Reading an antibody interface with a glutaredoxin domain

The starting design is an antibody Fv that sits against a glutaredoxin domain-containing protein from Chloroflexota, covering the end of a helix, the loop and strand that follow, and both ends of the target chain. All structures and binding outcomes here are computed, not measured.

Target sequence: MANIIVYGTEWCGGTRRVKRLLSENDLEFDYIDIDKDKIGEELVKQTNKGYRSVPTIFLPDGTTLTEPSNEKLKTTLVEIGLI

Starting design: VH: EVQLVESGAEVKKPGSSVKVSCKASGGSSSNPALSWVRQAPGQGLEWMGRIAPVLGTTRYAQKFQGRVTITADESTSTAYMELSSLRSEDTAVYYCARRSVDTDISALHYWGQGTTVTVSS VL: QSALTQPASVSGSLGQSVTISCTGTSSNIGGYSKVSWYQQHPGKAPNLMIYDTTRISGVSNRFSGSKSGNTASLTISGLQAEDEADYYCSSRARNRIRVFGGGTKLTVL

Computed backbone of the complex, before any changes:
């Protein structure tokens, strides 16, 4: 199974909120700091019409979420069977 | 800093049950998954199960399915592990352990001091 | 037995390096699950040292973790007397249960 990947930054409250939600739902994930990973930064921009939008989350089924609400993230995780 | 404090040592007879508590204090406010891990004398670590209070679910290792119940009381930040139908081979130190939050580290970062449970006739 | 296989014991002299192996399958280590390493001194709770290749805060840079295929490795360089302990690897398996290796006793000669 592919992993959940969170692209974000250390200064972003939304990134911290997503990491907390994933941890509280007992999920394993990878985190990529786009301030330190230029390939990750470019992927985020390509995914988001050129914008450096964080957090951007790649899910194992190929779904991507950009700056999701907690409810949207949780609902999506249920729909794909991760929680 | 997160601190996990477990209840005191127990001496039990075969066929009875034991309930060990684990109280969390310190750290940021959150309610992460918490595991129970035991270690028989001279033996290795054995994961028993975990509770994920936000999900409201538990997972148990197959070996303990049907004998272990893990619960949590969020108002007191306390988790419990109850093991029934005790046998002498259940003599062990029982640890609670949990991950850190706000990181991608899913390993068991915080551990209680351990609760010795002795099962003897 | 344990789902993850570790040698029962390893030894090394002060100042030398040792490597402890942890071998699983494609359903745990060989998949996407990350390996964690714990040090346990007698009478103490386990202490998380390494997650994948990340040292936990406060852990000496003498400790490093690596993985290749189904095998993870913990390498301890510059061995010191306090490194004498039991070492356990752990990962998740399918169904999000967790498994531990059988443990390795490190003796510092």
């Amino acid at each position: 199974m592919a992993n959940i990947i969170v692209y974000g930054t250390e200064w972003c409250g939304g990134t911290r909120r997503v990491k907390r939600l994933l941890s509280e739902n007992d999920l394993e994930f990878d985190y990529i700091d786009i301030d330190k990973d230029k390939i990750g930064e470019e992927l985020v921009k390509q995914t988001n019409k050129g914008y450096r939008s964080v957090p951007t989350i790649f899910l194992p089924d190929g779904t991507t979420l950009t700056e999701p609400s907690n409810e949207k993230l949780k609902t999506t995780l249920v729909e794909i069977g991760l929680i | 800093e997160v601190q996990l404090v477990e209840s005191g040592a127990e001496v039990k007879k075969p066929g009875s049950s034991v309930k060990v508590s684990c109280k969390a204090s310190g750290g940021s406010s959150s309610n992460p998954a918490l595991s129970w891990v035991r270690q028989a004398p001279g033996q290795g670590l054995e994961w028993m199960g975990r509770i994920a209070p936000v999900l409201g679910t538990t997972r148990y290792a197959q070996k303990f399915q049907g004998r272990v119940t893990i619960t949590a009381d969020e108002s007191t930040s306390t988790a419990y592990m109850e093991l029934s139908s005790l046998r002498s081979e259940d003599t062990a130190v029982y640890y609670c352990a949990r991950r850190s939050v706000d990181t991608d580290i899913s390993a068991l970062h915080y551990w209680g001091q351990g609760t010795t449970v002795t099962v003897s006739s | 037995q344990s789902a993850l296989t570790q040698p029962a014991s390893v030894s090394g002299s002060l100042g030398q390096s040792v490597t402890i192996s942890c071998t699983g399958t494609s359903s745990n280590i060989g998949g996407y699950s990350k390996v964690s390493w714990y040090q346990q001194h007698p009478g103490k709770a386990p202490n998380l040292m390494i997650y994948d290749t990340t040292r936990i805060s406060g852990v000496s840079n003498r400790f490093s973790g690596s993985k290749s295929g189904n095998t993870a490795s913990l390498t301890i360089s510059g061995l010191q007397a306090e490194d004498e302990a039991d070492y356990y690897c752990s990962s998740r398996a399918r169904n999000r249960i967790r498994v531990f290796g059988g443990g390795t006793k490190l003796t510092v000669l």

Numbering is sequential along each chain and follows no antibody scheme. The target's acidic D26 forms salt bridges with heavy-chain R50 and light-chain R92, while light-chain K34 and Y51 meet target E28. Heavy-chain CDR-H3 lies along the helix, and heavy-chain L55 and light-chain R96 reach the target's C-terminus. This design is the current lead until a mutant outranks it.

Problem 1. Light-chain K34, in CDR-L1, forms a salt bridge with target D30 and rests against E28, with which it shares a backbone hydrogen bond. Is K to R at position 34 an upgrade over the current lead?

Solution. No, it is a predicted downgrade. The mutant cannot be placed reliably on the target, so its contacts are unknown. Since the charge is kept, arginine's broader tip may simply fit less well.

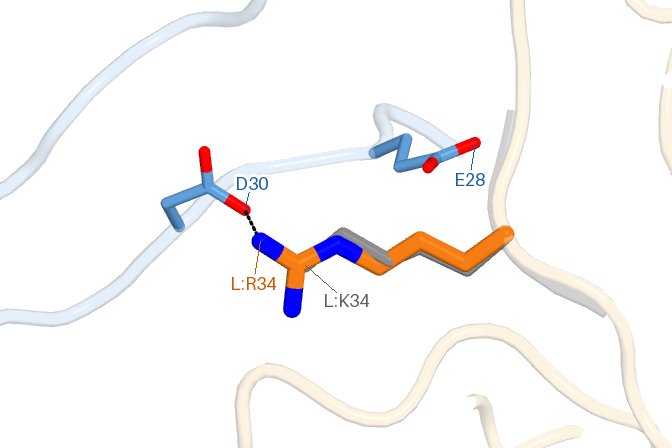
Light-chain K to R at position 34 beside target E28 and D30, with the old side chain gray, the new one orange and target residues blue. The close-ups each come from a single predicted structure, whose polar contacts are dashed; the text follows the consensus of the predictions, so the two can differ.

Problem 2. Heavy-chain D102, in CDR-H3, lies against target R20 in a salt bridge. True or false: D to W at position 102 strengthens predicted binding.

Solution. False; modelled binding gets weaker. No dependable pose emerges, but trading a complementary charge for a bulky neutral ring is a plausible cause.

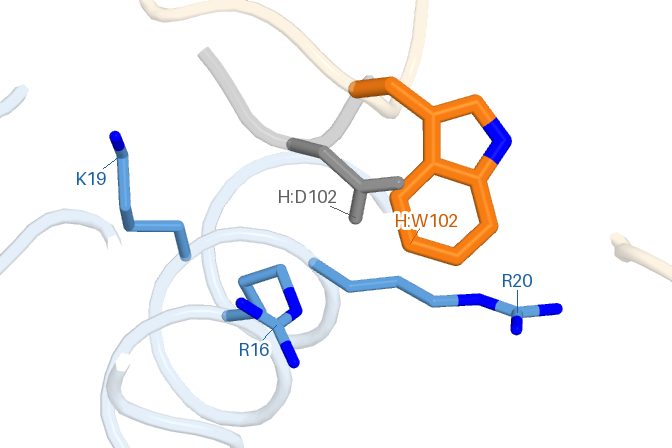
Heavy-chain D to W at position 102, with target R16, K19 and R20.

Problem 3. Consider two heavy-chain swaps together, A to L at position 52 and R to S at position 99. A52, in CDR-H2, grazes target E24 and D26. R99, in CDR-H3, leans on target S23 and hydrogen-bonds to it and to the L27 backbone. Does the pair raise, lower or preserve binding?

Solution. It lowers predicted binding, and the pose is uncertain. Losing the arginine's hydrogen bonds could be responsible, but the two swaps cannot be separated here.

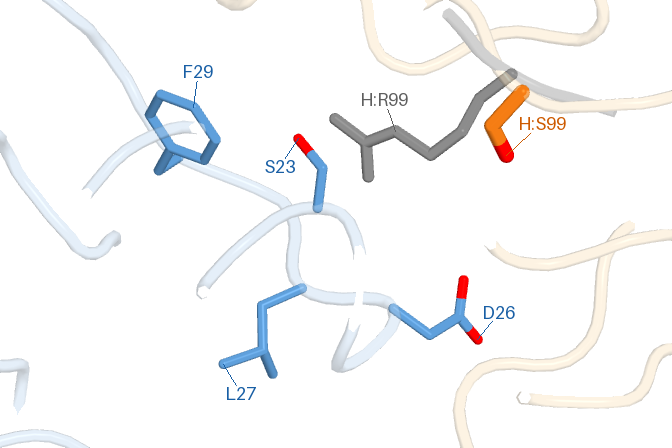
Heavy-chain R to S at position 99, laid onto the earlier design's pose, with target S23, D26, L27 and F29.

Problem 4. Heavy-chain N31, in CDR-H1, makes a backbone hydrogen bond to target E24. What is the effect of N to F at position 31 on predicted binding?

Solution. Neutral, so the swap is not kept. The phenylalanine finds no lasting contact. Heavy-chain S30 now hydrogen-bonds to target R20 instead of resting on it, and heavy-chain L55 reaches target K74, which may offset the lost bond.

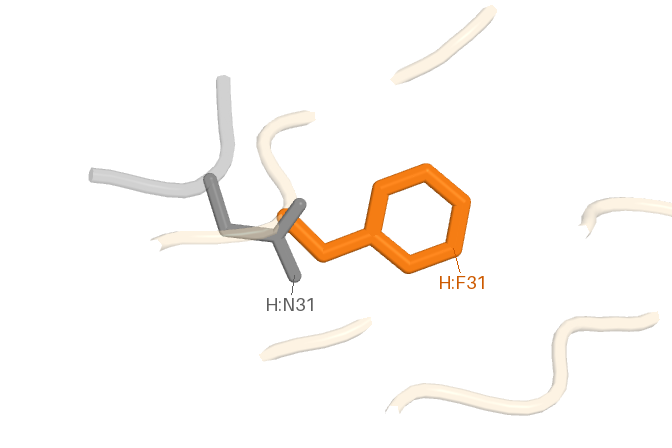
Heavy-chain N to F at position 31, with no target residue near enough to draw.

Problem 5. Light-chain Y32, in CDR-L1, lies against target M1 and A2. Does Y to W at position 32 help or hurt?

Solution. It hurts predicted binding. Tryptophan keeps M1 but loses A2, and heavy-chain S30 leaves target R20. Hydrogen bonds appear from heavy-chain T103 to target S23 and from light-chain S33 to target E28, but seem not to compensate. The larger ring may sit awkwardly at the target's N-terminus.

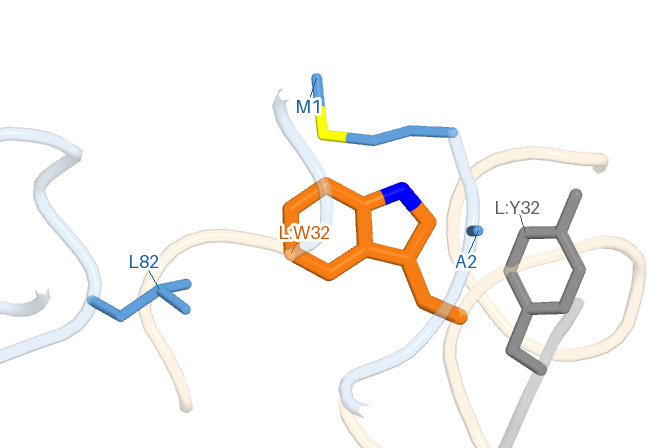
Light-chain Y to W at position 32, with target M1, A2 and L82.

Problem 6. Light-chain R92, in CDR-L3, presses on target D26, forming a salt bridge and a hydrogen bond to its backbone. Is R to S at position 92 an upgrade?

Solution. No, it is predicted to be a sideways move, and the lead stays. Serine hydrogen-bonds to target E28 instead. Heavy-chain A33 and R59 gain hydrogen bonds to the backbones of target E24 and G81, and heavy-chain D104 pairs with target K19. These gains may balance the loss at D26.

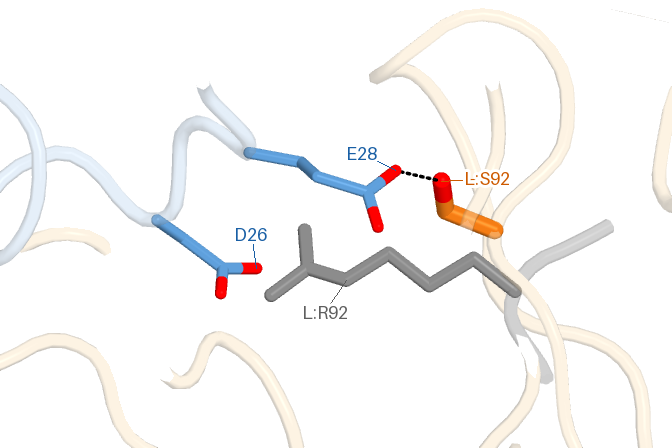
Light-chain R to S at position 92, with target D26 and E28.

Problem 7. Heavy-chain A52 only brushes target E24 and D26. True or false: A to M at position 52, on its own, strengthens binding.

Solution. False; predicted binding gets far weaker, with no trustworthy pose. Methionine's long side chain may be the wrong shape for the space beside the target loop.

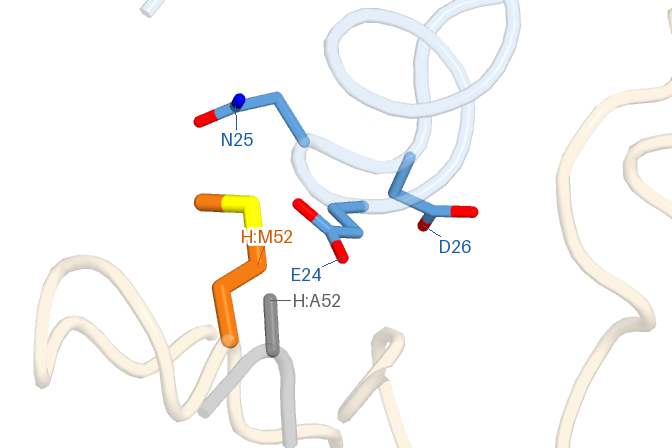
Heavy-chain A to M at position 52, with target E24, N25 and D26.

Problem 8. Consider light-chain Y to I at position 32, replacing the ring that touches target M1 and A2. Does it raise, lower or preserve binding?

Solution. It preserves predicted binding and is not carried forward. Isoleucine touches target M1 and N3, while heavy-chain S30 picks up target E24. An aromatic ring appears unnecessary here.

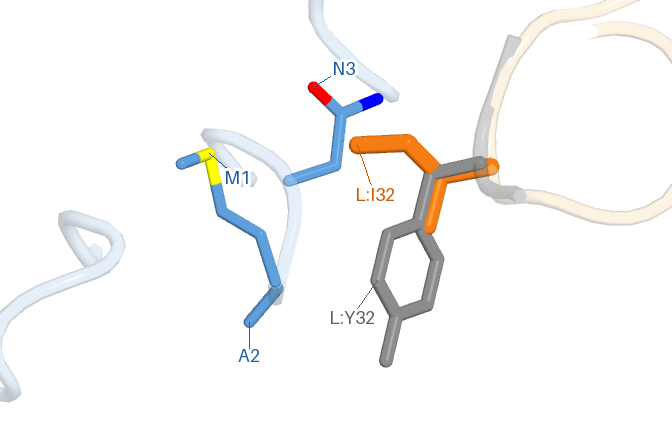
Light-chain Y to I at position 32, with target M1, A2 and N3.

Problem 9. Heavy-chain L55, in CDR-H2, nestles against target N25 and I83. What does L to R at position 55 do to predicted binding?

Solution. Positive, and this mutant becomes the current lead. The arginine itself only skims target V78. Target E24 gains a hydrogen bond from heavy-chain S30, contact with heavy-chain P32 and a backbone-to-backbone bond with heavy-chain A33, though it loses heavy-chain V54. Heavy-chain S30 also leaves target R20, and heavy-chain R99 loses its hydrogen bond to target S23. The benefit may come from this resettling, or from added positive charge near an acidic surface.

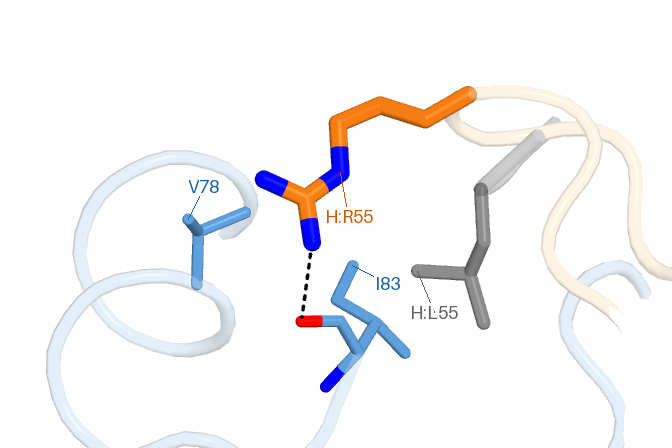
Heavy-chain L to R at position 55, with the old binder laid onto the new pose, beside target V78 and I83.

Problem 10. In the current lead, heavy-chain S106 in CDR-H3 sits against target E28. Does S to R at position 106 help or hurt?

Solution. It hurts predicted binding badly, and no reliable pose is found. An arginine near a glutamate looks attractive, but there is probably too little room for it.

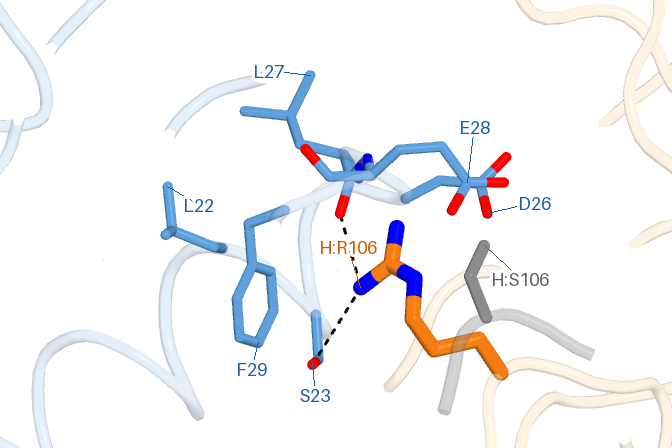
Heavy-chain S to R at position 106, with target S23, D26, E28 and their neighbors.

Problem 11. Heavy-chain R59, in CDR-H2, makes only glancing contact with target L82. Is R to S at position 59 an upgrade over the current lead?

Solution. Yes, it is a predicted upgrade, and it joins heavy-chain R55 in the lead. Serine has no consistent target contact. However, heavy-chain R99 settles against target D26, heavy-chain S106 hydrogen-bonds to target E28, and light-chain R92 also meets E28. Heavy-chain S30 loses its bond to target E24, and heavy-chain R50 its packing with D26. Removing a long, little-used side chain may let the surrounding loops seat better.

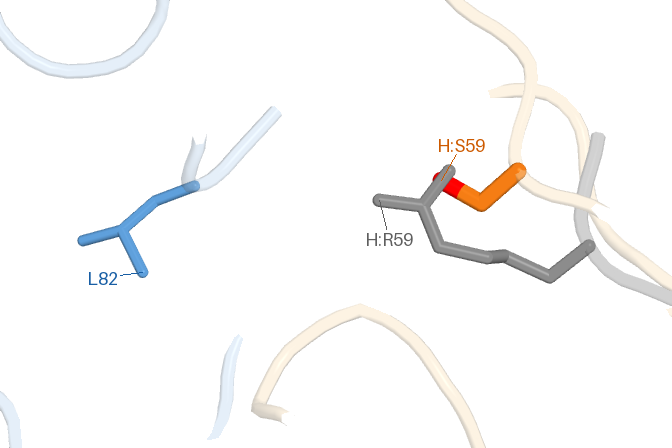
Heavy-chain R to S at position 59, with target L82.

Problem 12. Heavy-chain R99 now lies against target S23 and D26 and hydrogen-bonds to the L27 backbone. True or false: R to E at position 99 strengthens binding.

Solution. False; computed binding gets much weaker. The pose is too uncertain to read, but glutamate cannot donate that hydrogen bond and would likely be repelled by target D26.

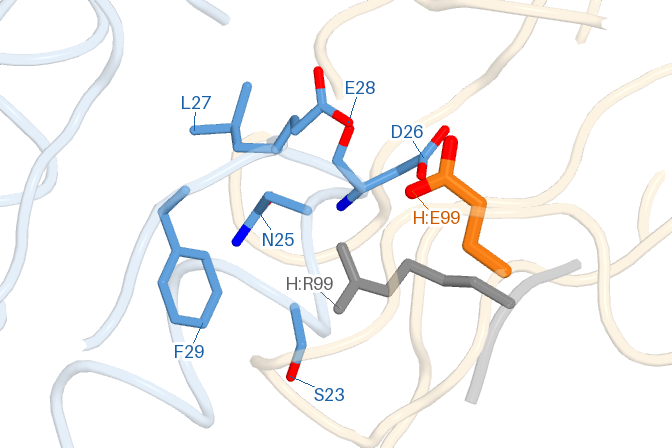
Heavy-chain R to E at position 99, laid onto the earlier design's pose, with target residues including S23, D26 and L27.

Problem 13. Consider heavy-chain V to I at position 101, in CDR-H3, where valine touches target S23 and E24. Does it raise, lower or preserve binding?

Solution. It preserves modelled binding, so valine stays. Isoleucine keeps both contacts and adds target R20, but heavy-chain R99 no longer rests on target D26 and heavy-chain S106 loses its bond to target E28. The changes seem to cancel.

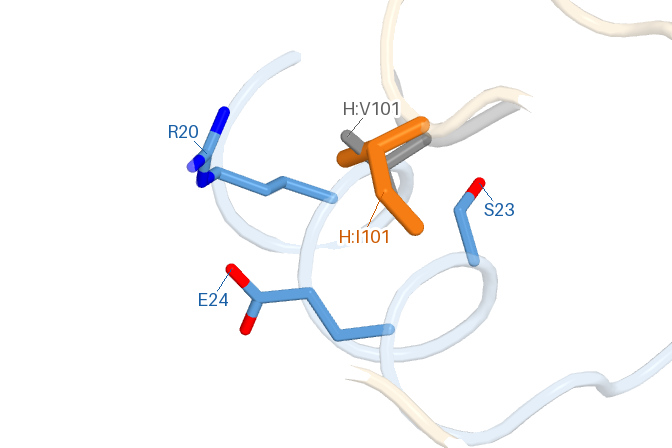
Heavy-chain V to I at position 101, with target R20, S23 and E24.

Problem 14. Heavy-chain P53, in CDR-H2, fits against target E24 and N25 at the helix end. What is the effect of P to S at position 53 on predicted binding?

Solution. Negative, and strongly so. Serine hardly reaches either residue. Target D26 gains salt bridges with heavy-chain R50 and R99, but loses one with light-chain R98 along with its packing against light-chain R92. Proline probably supplies both a snug surface and a rigid loop shape.

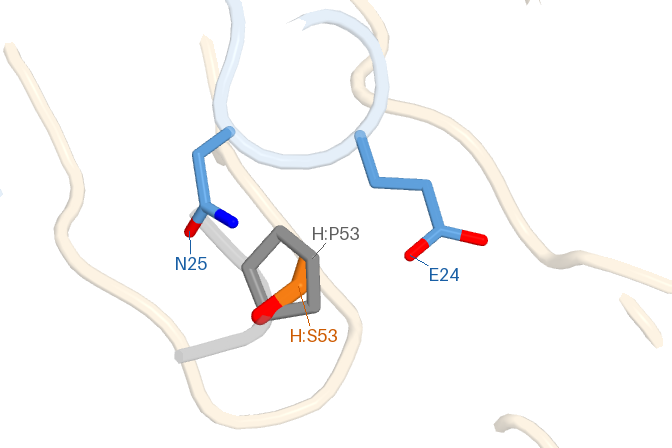
Heavy-chain P to S at position 53, with target E24 and N25.

Problem 15. In the current lead, heavy-chain A52 touches target N25, and light-chain Y32 covers target M1, A2 and N3. Does combining heavy-chain A to I at position 52 with light-chain Y to S at position 32 help or hurt?

Solution. It helps predicted binding, and both swaps enter the lead. The pose shifts, with isoleucine against target N25 and D26. Serine touches A2 and N3 and hydrogen-bonds to the backbones of M1 and N3. Heavy-chain R50 and R99 gain salt bridges with target D26, and heavy-chain R55 meets target I83. In exchange, heavy-chain A33 lets go of target E24 and N25, and R50 of the N25 backbone. Branched isoleucine may fit where methionine seemingly does not, and a small hydroxyl suits exposed backbone, but neither swap can be credited alone.

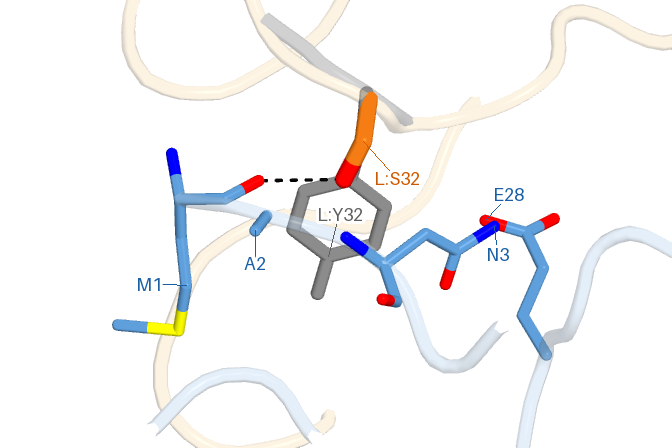
Light-chain Y to S at position 32, with target M1, A2, N3 and E28.

Problem 16. Light-chain R96, in CDR-L3, now hydrogen-bonds to the backbone of target G81. Is R to V at position 96 an upgrade?

Solution. No, it is a predicted downgrade. Valine rests on target L82 and the pose moves. Despite new hydrogen bonds from heavy-chain A33 and R50, heavy-chain I52 trades target D26 for I83, and heavy-chain T103 leaves target K19 and S23. The arginine's bond may help hold the Fv in its orientation.

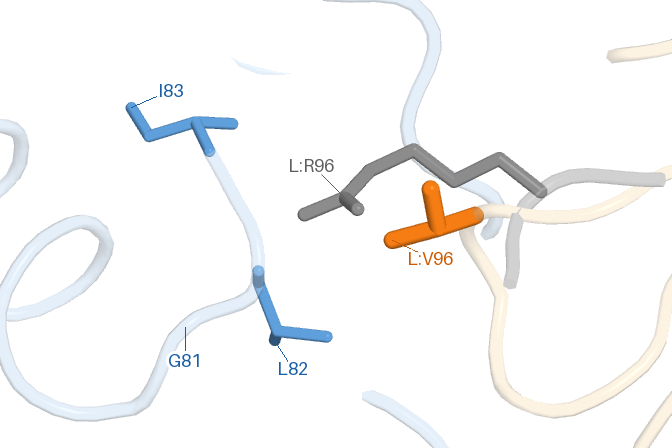
Light-chain R to V at position 96, with target G81, L82 and I83.

The best design overall is the mutant from Problem 15, with a confidently modelled interface and predicted binding far better than the start. It carries heavy-chain A to I at position 52, L to R at position 55 and R to S at position 59, plus light-chain Y to S at position 32.

Final design: VH: EVQLVESGAEVKKPGSSVKVSCKASGGSSSNPALSWVRQAPGQGLEWMGRIIPVRGTTSYAQKFQGRVTITADESTSTAYMELSSLRSEDTAVYYCARRSVDTDISALHYWGQGTTVTVSS VL: QSALTQPASVSGSLGQSVTISCTGTSSNIGGSSKVSWYQQHPGKAPNLMIYDTTRISGVSNRFSGSKSGNTASLTISGLQAEDEADYYCSSRARNRIRVFGGGTKLTVL

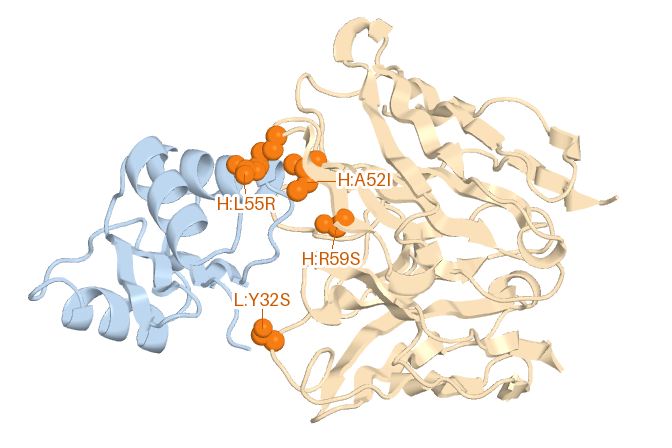
The whole final complex, with the target pale blue, the binder pale orange and side chains that differ from the start as orange spheres.

Against this target, the predictions favor well-placed positive charge around the acidic loop and strand: heavy-chain R50 and R99 at target D26, and a lysine at light-chain position 34 for target E28 and D30. Light-chain R92 also meets D26, though serine is tolerated there. On the helix side they favor heavy-chain P53 and aspartate over tryptophan at heavy-chain position 102, with heavy-chain D104 pairing with target K19. Near the target's C-terminus they favor arginine at heavy-chain position 55 and light-chain position 96, and a small residue at heavy-chain position 59. Branched heavy-chain I52 and small, polar light-chain S32 are favored as a pair.

The predictions argue against a negative charge at heavy-chain position 99, methionine at heavy-chain position 52, tryptophan at light-chain position 32, and arginine at heavy-chain position 106 or light-chain position 34. A complementary charge appears to help only where the side chain also fits.